# Replacing residues in an antibody against a fungal NIPSNAP protein

The target is a NIPSNAP domain-containing protein from the Sordariomycetes, a class of fungi.

Target sequence: MKISFAFLFALPATLARQQPPTELRSYTLATVNATNQYVQIWKKHIESLKQFNITTRAVWTPEGNDKQVMALVQYAIGDDPADVGAAYMASEAFTNDMVGFNFSNFESVVSTVLDPTSFSPVL

The binder is an antibody Fv, made of heavy chain (HC) and light chain (LC) variable domains.

Starting sequences: VH: QVQLVQSGAEVKKPGASVKVSCKAFGYTSTESLLHWVRQAPGQGLEWVGWITPRGRYTNYAQKFQGRVTMTRDTSISTAYMELSRLRSDDTAVYYCARDEAFVFAFPIWGQGTMVTVSS VL: DIQMTQSPSSVSASVGDRVTIACRASESIYNQVNWYQQRPGKAPQLLIYAADKLESGVPSRFSGSGSGTDFTLTINSLQPEDFATYYCQQFYSSPLTFGGGTKLEIK

Predicted starting complex, target first:
Amino acid sequence: MKISFAFLFALPATLARQQPPTELRSYTLATVNATNQYVQIWKKHIESLKQFNITTRAVWTPEGNDKQVMALVQYAIGDDPADVGAAYMASEAFTNDMVGFNFSNFESVVSTVLDPTSFSPVL
Amino acid sequence: QVQLVQSGAEVKKPGASVKVSCKAFGYTSTESLLHWVRQAPGQGLEWVGWITPRGRYTNYAQKFQGRVTMTRDTSISTAYMELSRLRSDDTAVYYCARDEAFVFAFPIWGQGTMVTVSS
Amino acid sequence: DIQMTQSPSSVSASVGDRVTIACRASESIYNQVNWYQQRPGKAPQLLIYAADKLESGVPSRFSGSGSGTDFTLTINSLQPEDFATYYCQQFYSSPLTFGGGTKLEIK
Repeated sequence: MKISFAFLFALPATLARQQPPTELRSYTLATVNATNQYVQIWKKHIESLKQFNITTRAVWTPEGNDKQVMALVQYAIGDDPADVGAAYMASEAFTNDMVGFNFSNFESVVSTVLDPTSFSPVL
Repeated sequence: QVQLVQSGAEVKKPGASVKVSCKAFGYTSTESLLHWVRQAPGQGLEWVGWITPRGRYTNYAQKFQGRVTMTRDTSISTAYMELSRLRSDDTAVYYCARDEAFVFAFPIWGQGTMVTVSS
Repeated sequence: DIQMTQSPSSVSASVGDRVTIACRASESIYNQVNWYQQRPGKAPQLLIYAADKLESGVPSRFSGSGSGTDFTLTINSLQPEDFATYYCQQFYSSPLTFGGGTKLEIK
């Protein structure tokens, strides 16, 4: 890759390599059964998140931990993950996805918003 | 630890508007929904609505739709609730409350702002 | 809208008593209820979330139970600081709604 010096001088620092905001969500559940139930709920989340312009890239269960679900989601360029995420989780669409799930089964929910490095492959 | 500090008491005439402020202090700024809840004298609690951390989205209880506007100024960590076309039954203490996690529980409340509507 | 009906509206009790406060939802809300304590002139304080989870820093004499439509807050061995008004709150659907409150008074 050759870097033109015009690119280095013309770009605003905050928008030089804009990519959609990306968030890794990690859920720890109280039981294996709750974990399996929440995996099934994520099939619904994939569709309901689209109503908020949030794309699901992957949903995983990590090897060696049968009480964890992990999801990688991307927001639209210009959206704030904290704002859009809060609106989604307060929505009727999210509530409908969660029907029948006992919320006390969530032991932890960890969210990390990620900025790609300049060399990161595009997802 | 977050603390919420609200503006002082207000006395208004019917038909006026009131704007109550809620300023956040502490290590965690406004990364969750901020709710407004009111309590008429001697009465229970009534939910007014919520606003997202950056203020792009709001949700109001139907009875307040068209009369309430919730905003934020993130540069000073302050949220506002404006209620217009006031009437005597809007007399209440107005609380801001922070939502922690997605269970809509309110572990942190402002001290309340008394709004009195009288002629 | 989901109505939350609390009973009793008030109760007189002595220090050391066991007190039970009920909350009924107008439709099934699973376990999606929170409980608050409000002392006179103060903002409400969260006691119990998701029906039976004790909030950090809340004394263990408080407990919650129930599912579906019927929920209970129990205070074991009542203390002087427990004389307050108690509210349940549902979070199953918008708008969020509270019970009418139960005032706990010293006998």

Binder residues carry an HC or LC prefix, and all others belong to the target. Numbering runs sequentially along each chain and follows no antibody scheme.

The site includes acidic D79 and D80, a helical surface bearing D83, A86, A87, M89 and A90, and a stretch from V99 to V109 that contains F103 and S104. Every structure and outcome here is a computational prediction, not a lab measurement. Each design modifies the incumbent, meaning the best design so far.

## Design 1: HC W50R, HC G55V and LC Y30F

How do these replacements affect the bound state?

Result: It is predicted to be strongly destabilised, and the starting design remains the incumbent.

In the incumbent, HC W50 rests against A90, HC G55 grazes D83, and LC Y30 lies on V99 and G100. The variant cannot be placed reliably, so its contacts are unknown. Putting a charge where an aromatic ring meets alanine is one plausible cost.

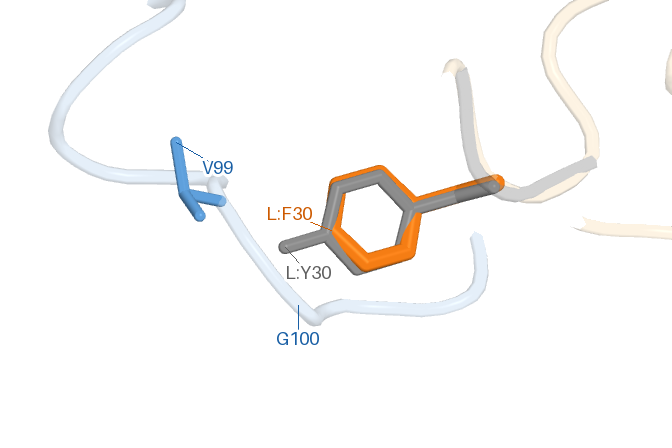
LC Y30F is overlaid on the incumbent's pose near V99 and G100, with the old side chain gray, the new one orange and target residues blue. In every panel, a dashed line is a polar contact in that particular model; the text counts only contacts that most of the models share.

## Design 2: HC G55Y, HC R56N and HC Y57V

Does binding get better or worse with these three neighbours replaced?

Result: Much worse, according to the prediction, so the incumbent stays.

HC G55 only brushes D83, but HC R56 forms a salt bridge with D79, and HC Y57 covers D83, V84 and A87. No dependable pose emerges for the variant. Losing a flexible glycine, a charge and a ring together may be too much for this loop.

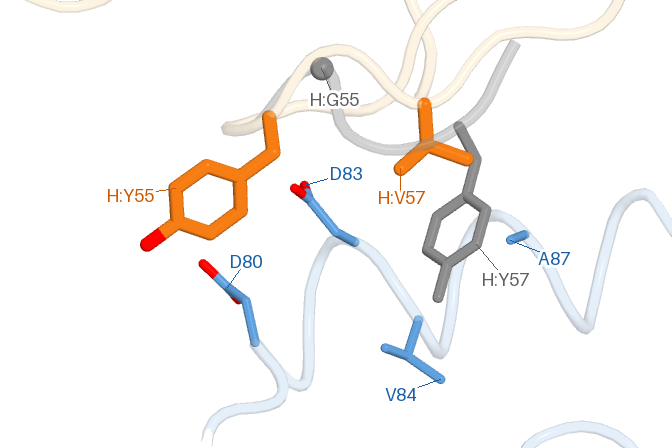
HC Y57V and HC G55Y are shown with D80, D83, V84 and A87.

## Design 3: HC P53I and LC K53W

Which word fits this variant's binding, stronger or weaker?

Result: Weaker, as modelled, and neither replacement is kept.

HC P53 sits against D83 and A86, whereas isoleucine makes only a backbone hydrogen bond to D83. LC W53 keeps the lysine's contact with S104 and adds a hydrogen bond. Other contacts appear too, including a salt bridge from HC E31 to R25. Losing proline's fit and rigidity may outweigh these gains.

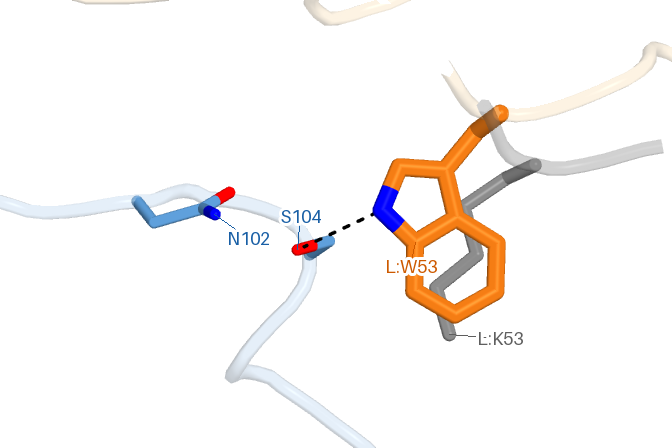
LC K53W is shown beside N102 and S104.

## Design 4: HC T52N and HC F104Y

Does this pair make the binder stickier?

Result: No, it is predicted to be far less sticky. The incumbent holds.

HC T52 hydrogen-bonds to D83 and nestles against A87, while HC F104 touches A90. The variant has no trustworthy pose. Both replacements add polarity beside alanines, which may suit that surface poorly, though their effects cannot be separated.

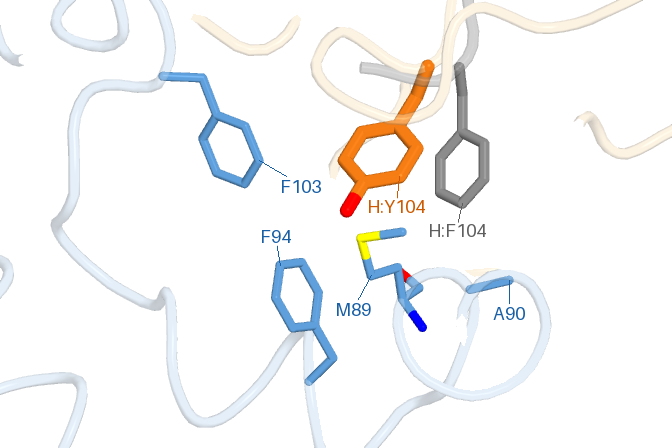
HC F104Y is overlaid on the incumbent's pose among M89, A90, F94 and F103.

## Design 5: HC E31Y, HC L33M and HC Y57V

Is this combination a gain or a loss for binding?

Result: A large predicted loss, so it is set aside.

In the incumbent, HC E31 skims A82, HC L33 meets A86, and HC Y57 lies along the helix. The variant's placement is uncertain. HC Y57V also appears in design 2, which casts suspicion on losing the ring without proving it responsible.

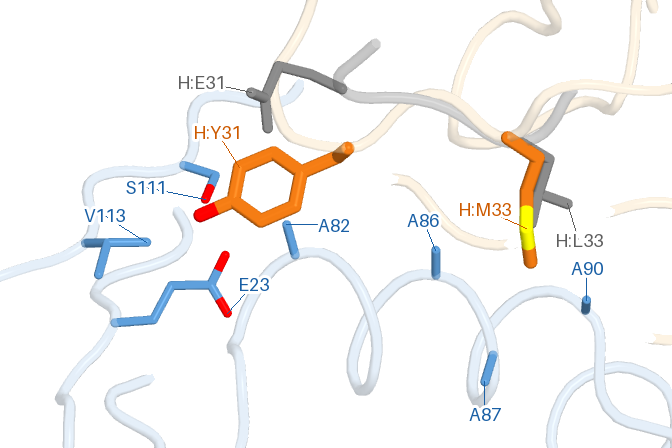
HC E31Y and HC L33M are shown with target residues including A82, A86, A87 and A90.

## Design 6: HC R54A, HC F102I and LC N31D

What happens to the bound state with these replacements?

Result: It is predicted to be greatly stabilised. All three enter the new incumbent.

LC N31 offers a hydrogen bond to N102. Aspartate instead rests against N102 and hydrogen-bonds to S104 and to the backbone of F103 and S104. A carboxylate is a good acceptor for backbone amides and serine hydroxyls, which may explain the fit.

HC A54 gives up arginine's salt bridge with D80 but retains the backbone hydrogen bond to D83. HC I102 keeps phenylalanine's contacts with F94, F103 and F106 while releasing M89 and V109. Elsewhere, HC P53 reaches A82, and LC A50 meets F103 and S104. No single replacement can claim the improvement.

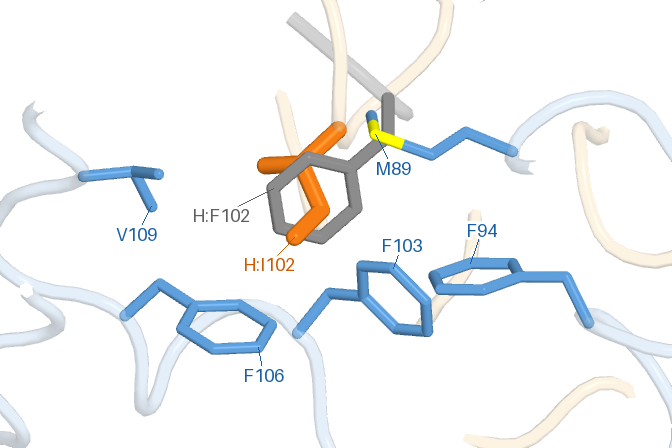
HC F102I is shown among M89, F94, F103, F106 and V109.

## Design 7: HC V103T and HC F104H

Is binding likely to be better or worse with this pair?

Result: Better, by the prediction. Both are carried into the new incumbent.

HC V103 touches the target's F103, whereas threonine has no lasting target contact, and LC D31 now leans on that ring. HC H104 preserves phenylalanine's contact with A90 and adds a hydrogen bond to the M89 backbone. A compact polar ring may suit this spot, although the threonine could also contribute.

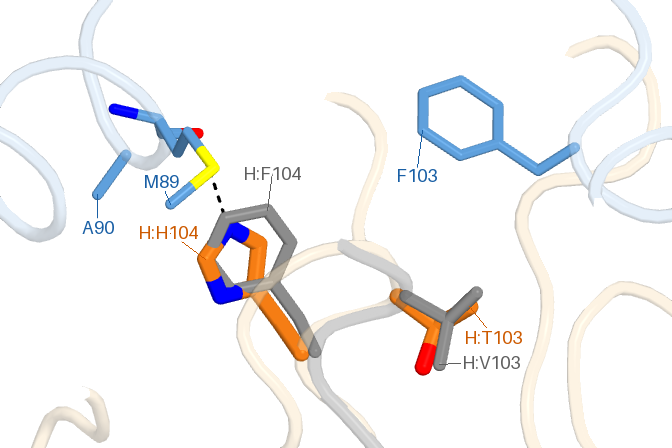
HC F104H and HC V103T are shown with M89, A90 and F103.

## Design 8: LC D52S and LC S94T

Is this variant's binding stronger or weaker?

Result: Neither, as computed binding is about equal. The incumbent stays.

LC position 52 only grazes S104 with either side chain, and LC position 94 has no steady partner on the target before or after. Both probably lie too far out for these modest changes to matter.

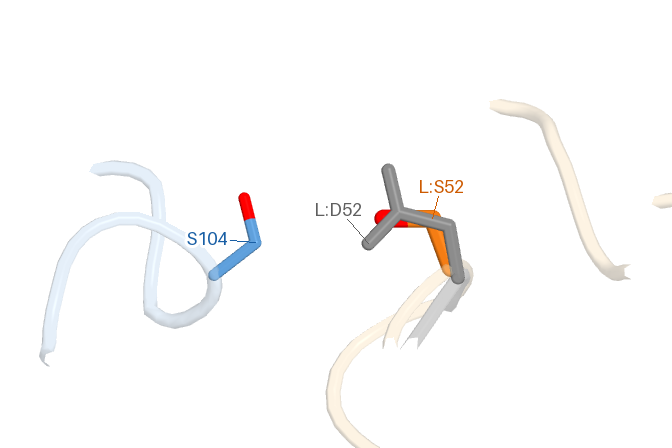
LC D52S is shown near S104.

## Design 9: HC E31P, HC A101P and LC E55Q

Do these replacements make the antibody stickier?

Result: No, it is modelled as about equally sticky, and none is kept.

The prolines inherit the existing contacts, HC P31 with A82 and HC P101 with M89. LC position 55 stays out of steady contact. Both heavy chain loops seem to accept a stiffer residue without evident benefit.

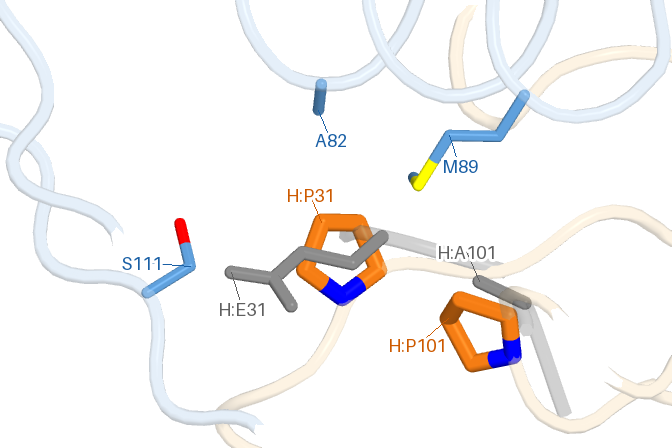
HC E31P and HC A101P are shown with A82, M89 and S111.

## Design 10: HC R56S, HC I102V and LC F91V

Would you call this set a gain or a loss for binding?

Result: A predicted loss, leaving the incumbent in place.

HC S56 keeps arginine's backbone hydrogen bond to D83 and adds another bond to it. HC V102 still touches F103 and F106. However, LC V91 loses phenylalanine's contact with F103, and HC W50 parts from A87. Valine may simply be too short at LC position 91.

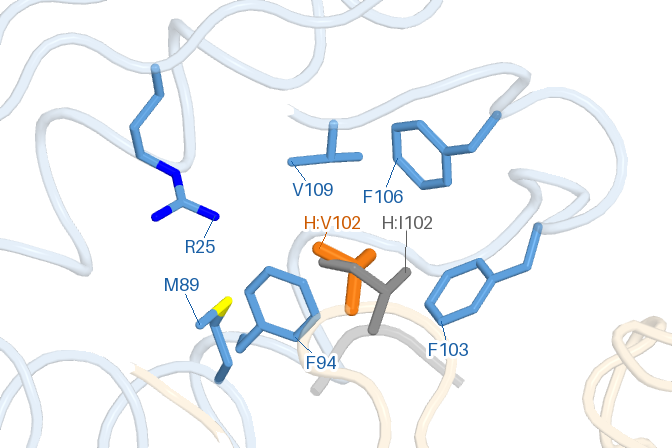
HC I102V is shown with target residues including F94, F103 and F106.

## Design 11: HC T52R and HC A54N

How would you describe this pair's impact on the bound state?

Result: The prediction is severe destabilisation, so both are dropped.

HC T52 and the backbone at HC A54 both hydrogen-bond to D83 in the incumbent. The variant finds no reliable pose. Arginine might look attractive near aspartate, but together with design 4, this hints that threonine's compact shape matters at HC position 52.

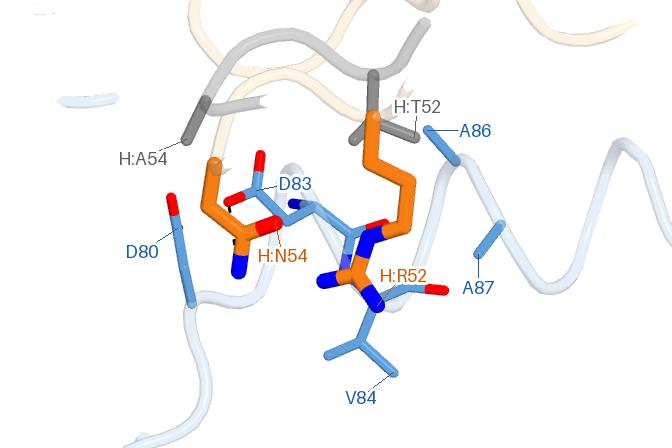
HC T52R and HC A54N are shown with D80, D83, V84, A86 and A87.

## Design 12: HC A101P and HC H104R

Does binding improve or worsen here?

Result: Most likely neither, the prediction says. The incumbent is unchanged.

HC P101 meets M89 just as alanine does. HC R104 loses histidine's hydrogen bond and only skims A86, M89 and A90. That bond therefore seems dispensable, a reason for caution about crediting it with the gain in design 7.

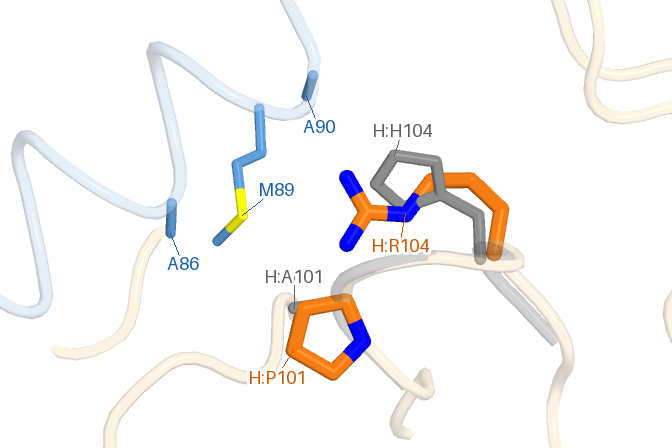
HC H104R and HC A101P are shown beside A86, M89 and A90.

## Design 13: HC P53S, HC Y57I and LC F91I

Should we expect stronger or weaker binding from this trio?

Result: Far weaker, as computed, and the incumbent stands.

HC S53 trades proline's packing against A82 and D83 for a backbone hydrogen bond to D83. HC I57 touches the same residues as tyrosine. LC I91 leaves F103 and barely reaches T95.

Some heavy chain contacts appear elsewhere, but LC Y30 loses G100, and LC D31 loses its N102 contact and its bond to the F103 backbone. The pattern echoes designs 3 and 10, suggesting that HC P53 and LC F91 help seat the antibody.

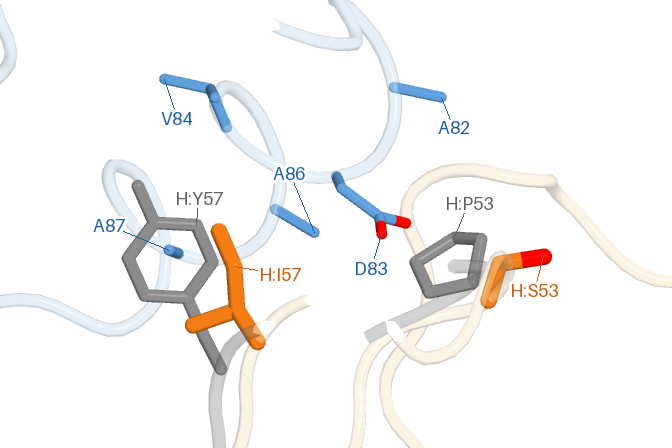
HC Y57I and HC P53S are shown with A82, D83, V84, A86 and A87.

## Design 14: LC Q32I and LC K53R

Is the binder any stickier with these two replacements?

Result: No, it is expected to be much less sticky. Neither is adopted.

LC I32 touches F103 as glutamine does. LC R53 retains lysine's contacts with S104 and its salt bridge with E107. LC F91 does lose contact with F103, but the contacts do not fully explain so large a drop.

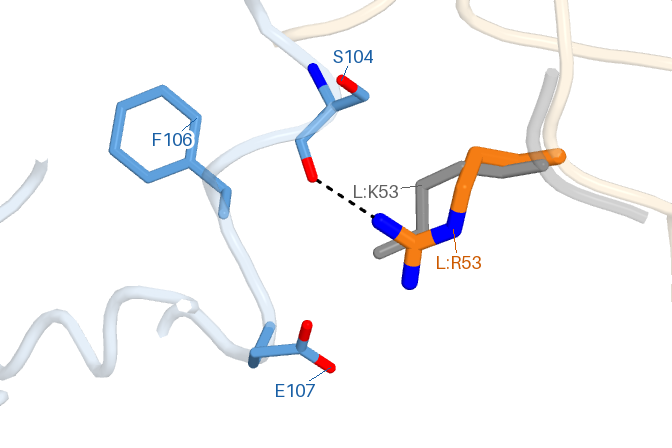
LC K53R is shown with S104, F106 and E107.

## Design 15: HC E31M and HC I102V

Does binding gain or lose from this pair?

Result: The prediction is a wash, so the incumbent remains.

Where HC E31 touches only A82, methionine also spreads over E23, P81, G85, A86 and M89. HC V102 keeps F103 but loses F106. The effects may cancel, or both may be small.

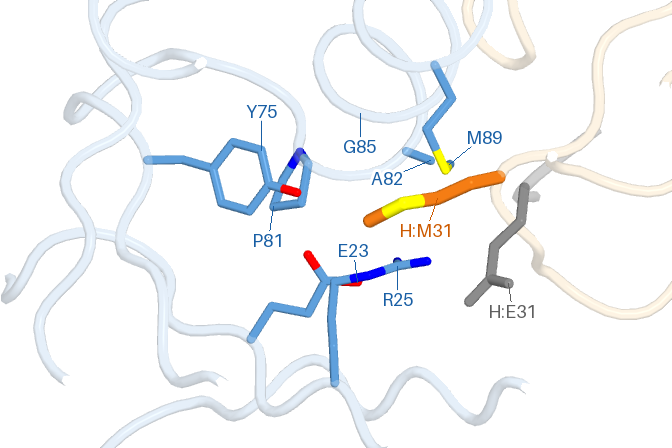
HC E31M is shown with target residues including E23, P81, A82, G85 and M89.

## Design 16: LC Y30N and LC A50M

What do these replacements do to the bound state?

Result: They are predicted to destabilise it and are not kept.

LC Y30 covers V99 and G100. Asparagine leaves V99, touches G100 and F101, and hydrogen-bonds to the backbone of M98 and G100. LC M50 keeps alanine's partners, F103 and S104, while HC H104 loses its bond to M89. The new polar bonds may not repay the lost ring, or methionine may crowd the interface.

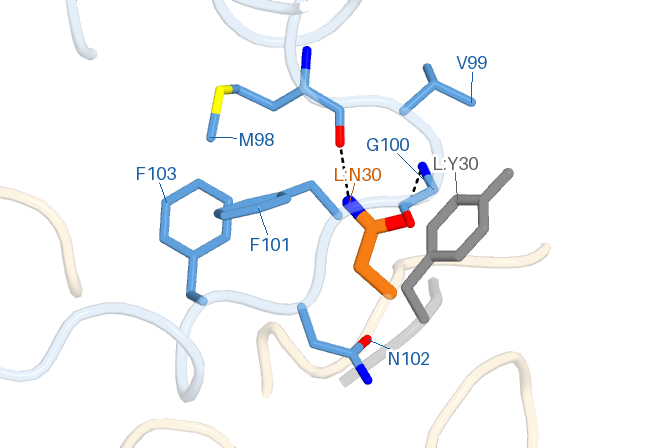
LC Y30N is shown beside the stretch from M98 to F103.

## The final design

The overall best is design 7, predicted to bind far better than the start. It carries HC R54A, HC F102I and LC N31D from design 6, plus HC V103T and HC F104H.

Final sequences: VH: QVQLVQSGAEVKKPGASVKVSCKAFGYTSTESLLHWVRQAPGQGLEWVGWITPAGRYTNYAQKFQGRVTMTRDTSISTAYMELSRLRSDDTAVYYCARDEAITHAFPIWGQGTMVTVSS VL: DIQMTQSPSSVSASVGDRVTIACRASESIYDQVNWYQQRPGKAPQLLIYAADKLESGVPSRFSGSGSGTDFTLTINSLQPEDFATYYCQQFYSSPLTFGGGTKLEIK

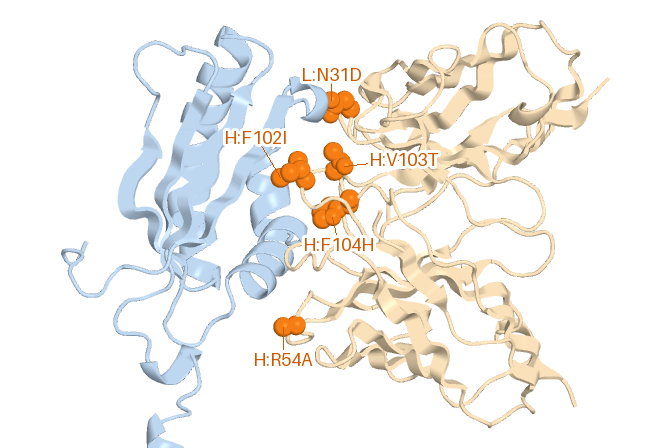
The whole final complex shows the target in pale blue, the binder in pale orange and side chains that differ from the start as orange spheres.

## What this target wants from a binder

Because the replacements come in groups, preferences at single positions are inferences.

On the helix around D83, the predictions favour compact residues flanked by aromatics. HC T52 hydrogen-bonds to D83, HC P53 fits against it, and HC positions 54 and 56 supply backbone bonds. HC W50 and HC Y57 cover the nearby nonpolar surface. A salt bridge to D80 appears unnecessary.

Around F103, they favour a branched hydrophobic residue at HC position 102 and an aromatic ring at LC position 91, with LC Q32 and small LC A50 alongside. LC D31 provides an acceptor for the backbone of F103 and S104, LC Y30 covers V99 and G100, and LC K53 pairs with E107. Histidine fits HC position 104, though arginine seems tolerated.

The predictions disfavour combinations that replace HC T52, HC P53 or LC K53, or that strip the rings from HC W50, HC Y57, LC Y30 or LC F91. Extra hydrogen bonds or broader contact do not by themselves promise better predicted binding, especially when existing packing is lost in exchange.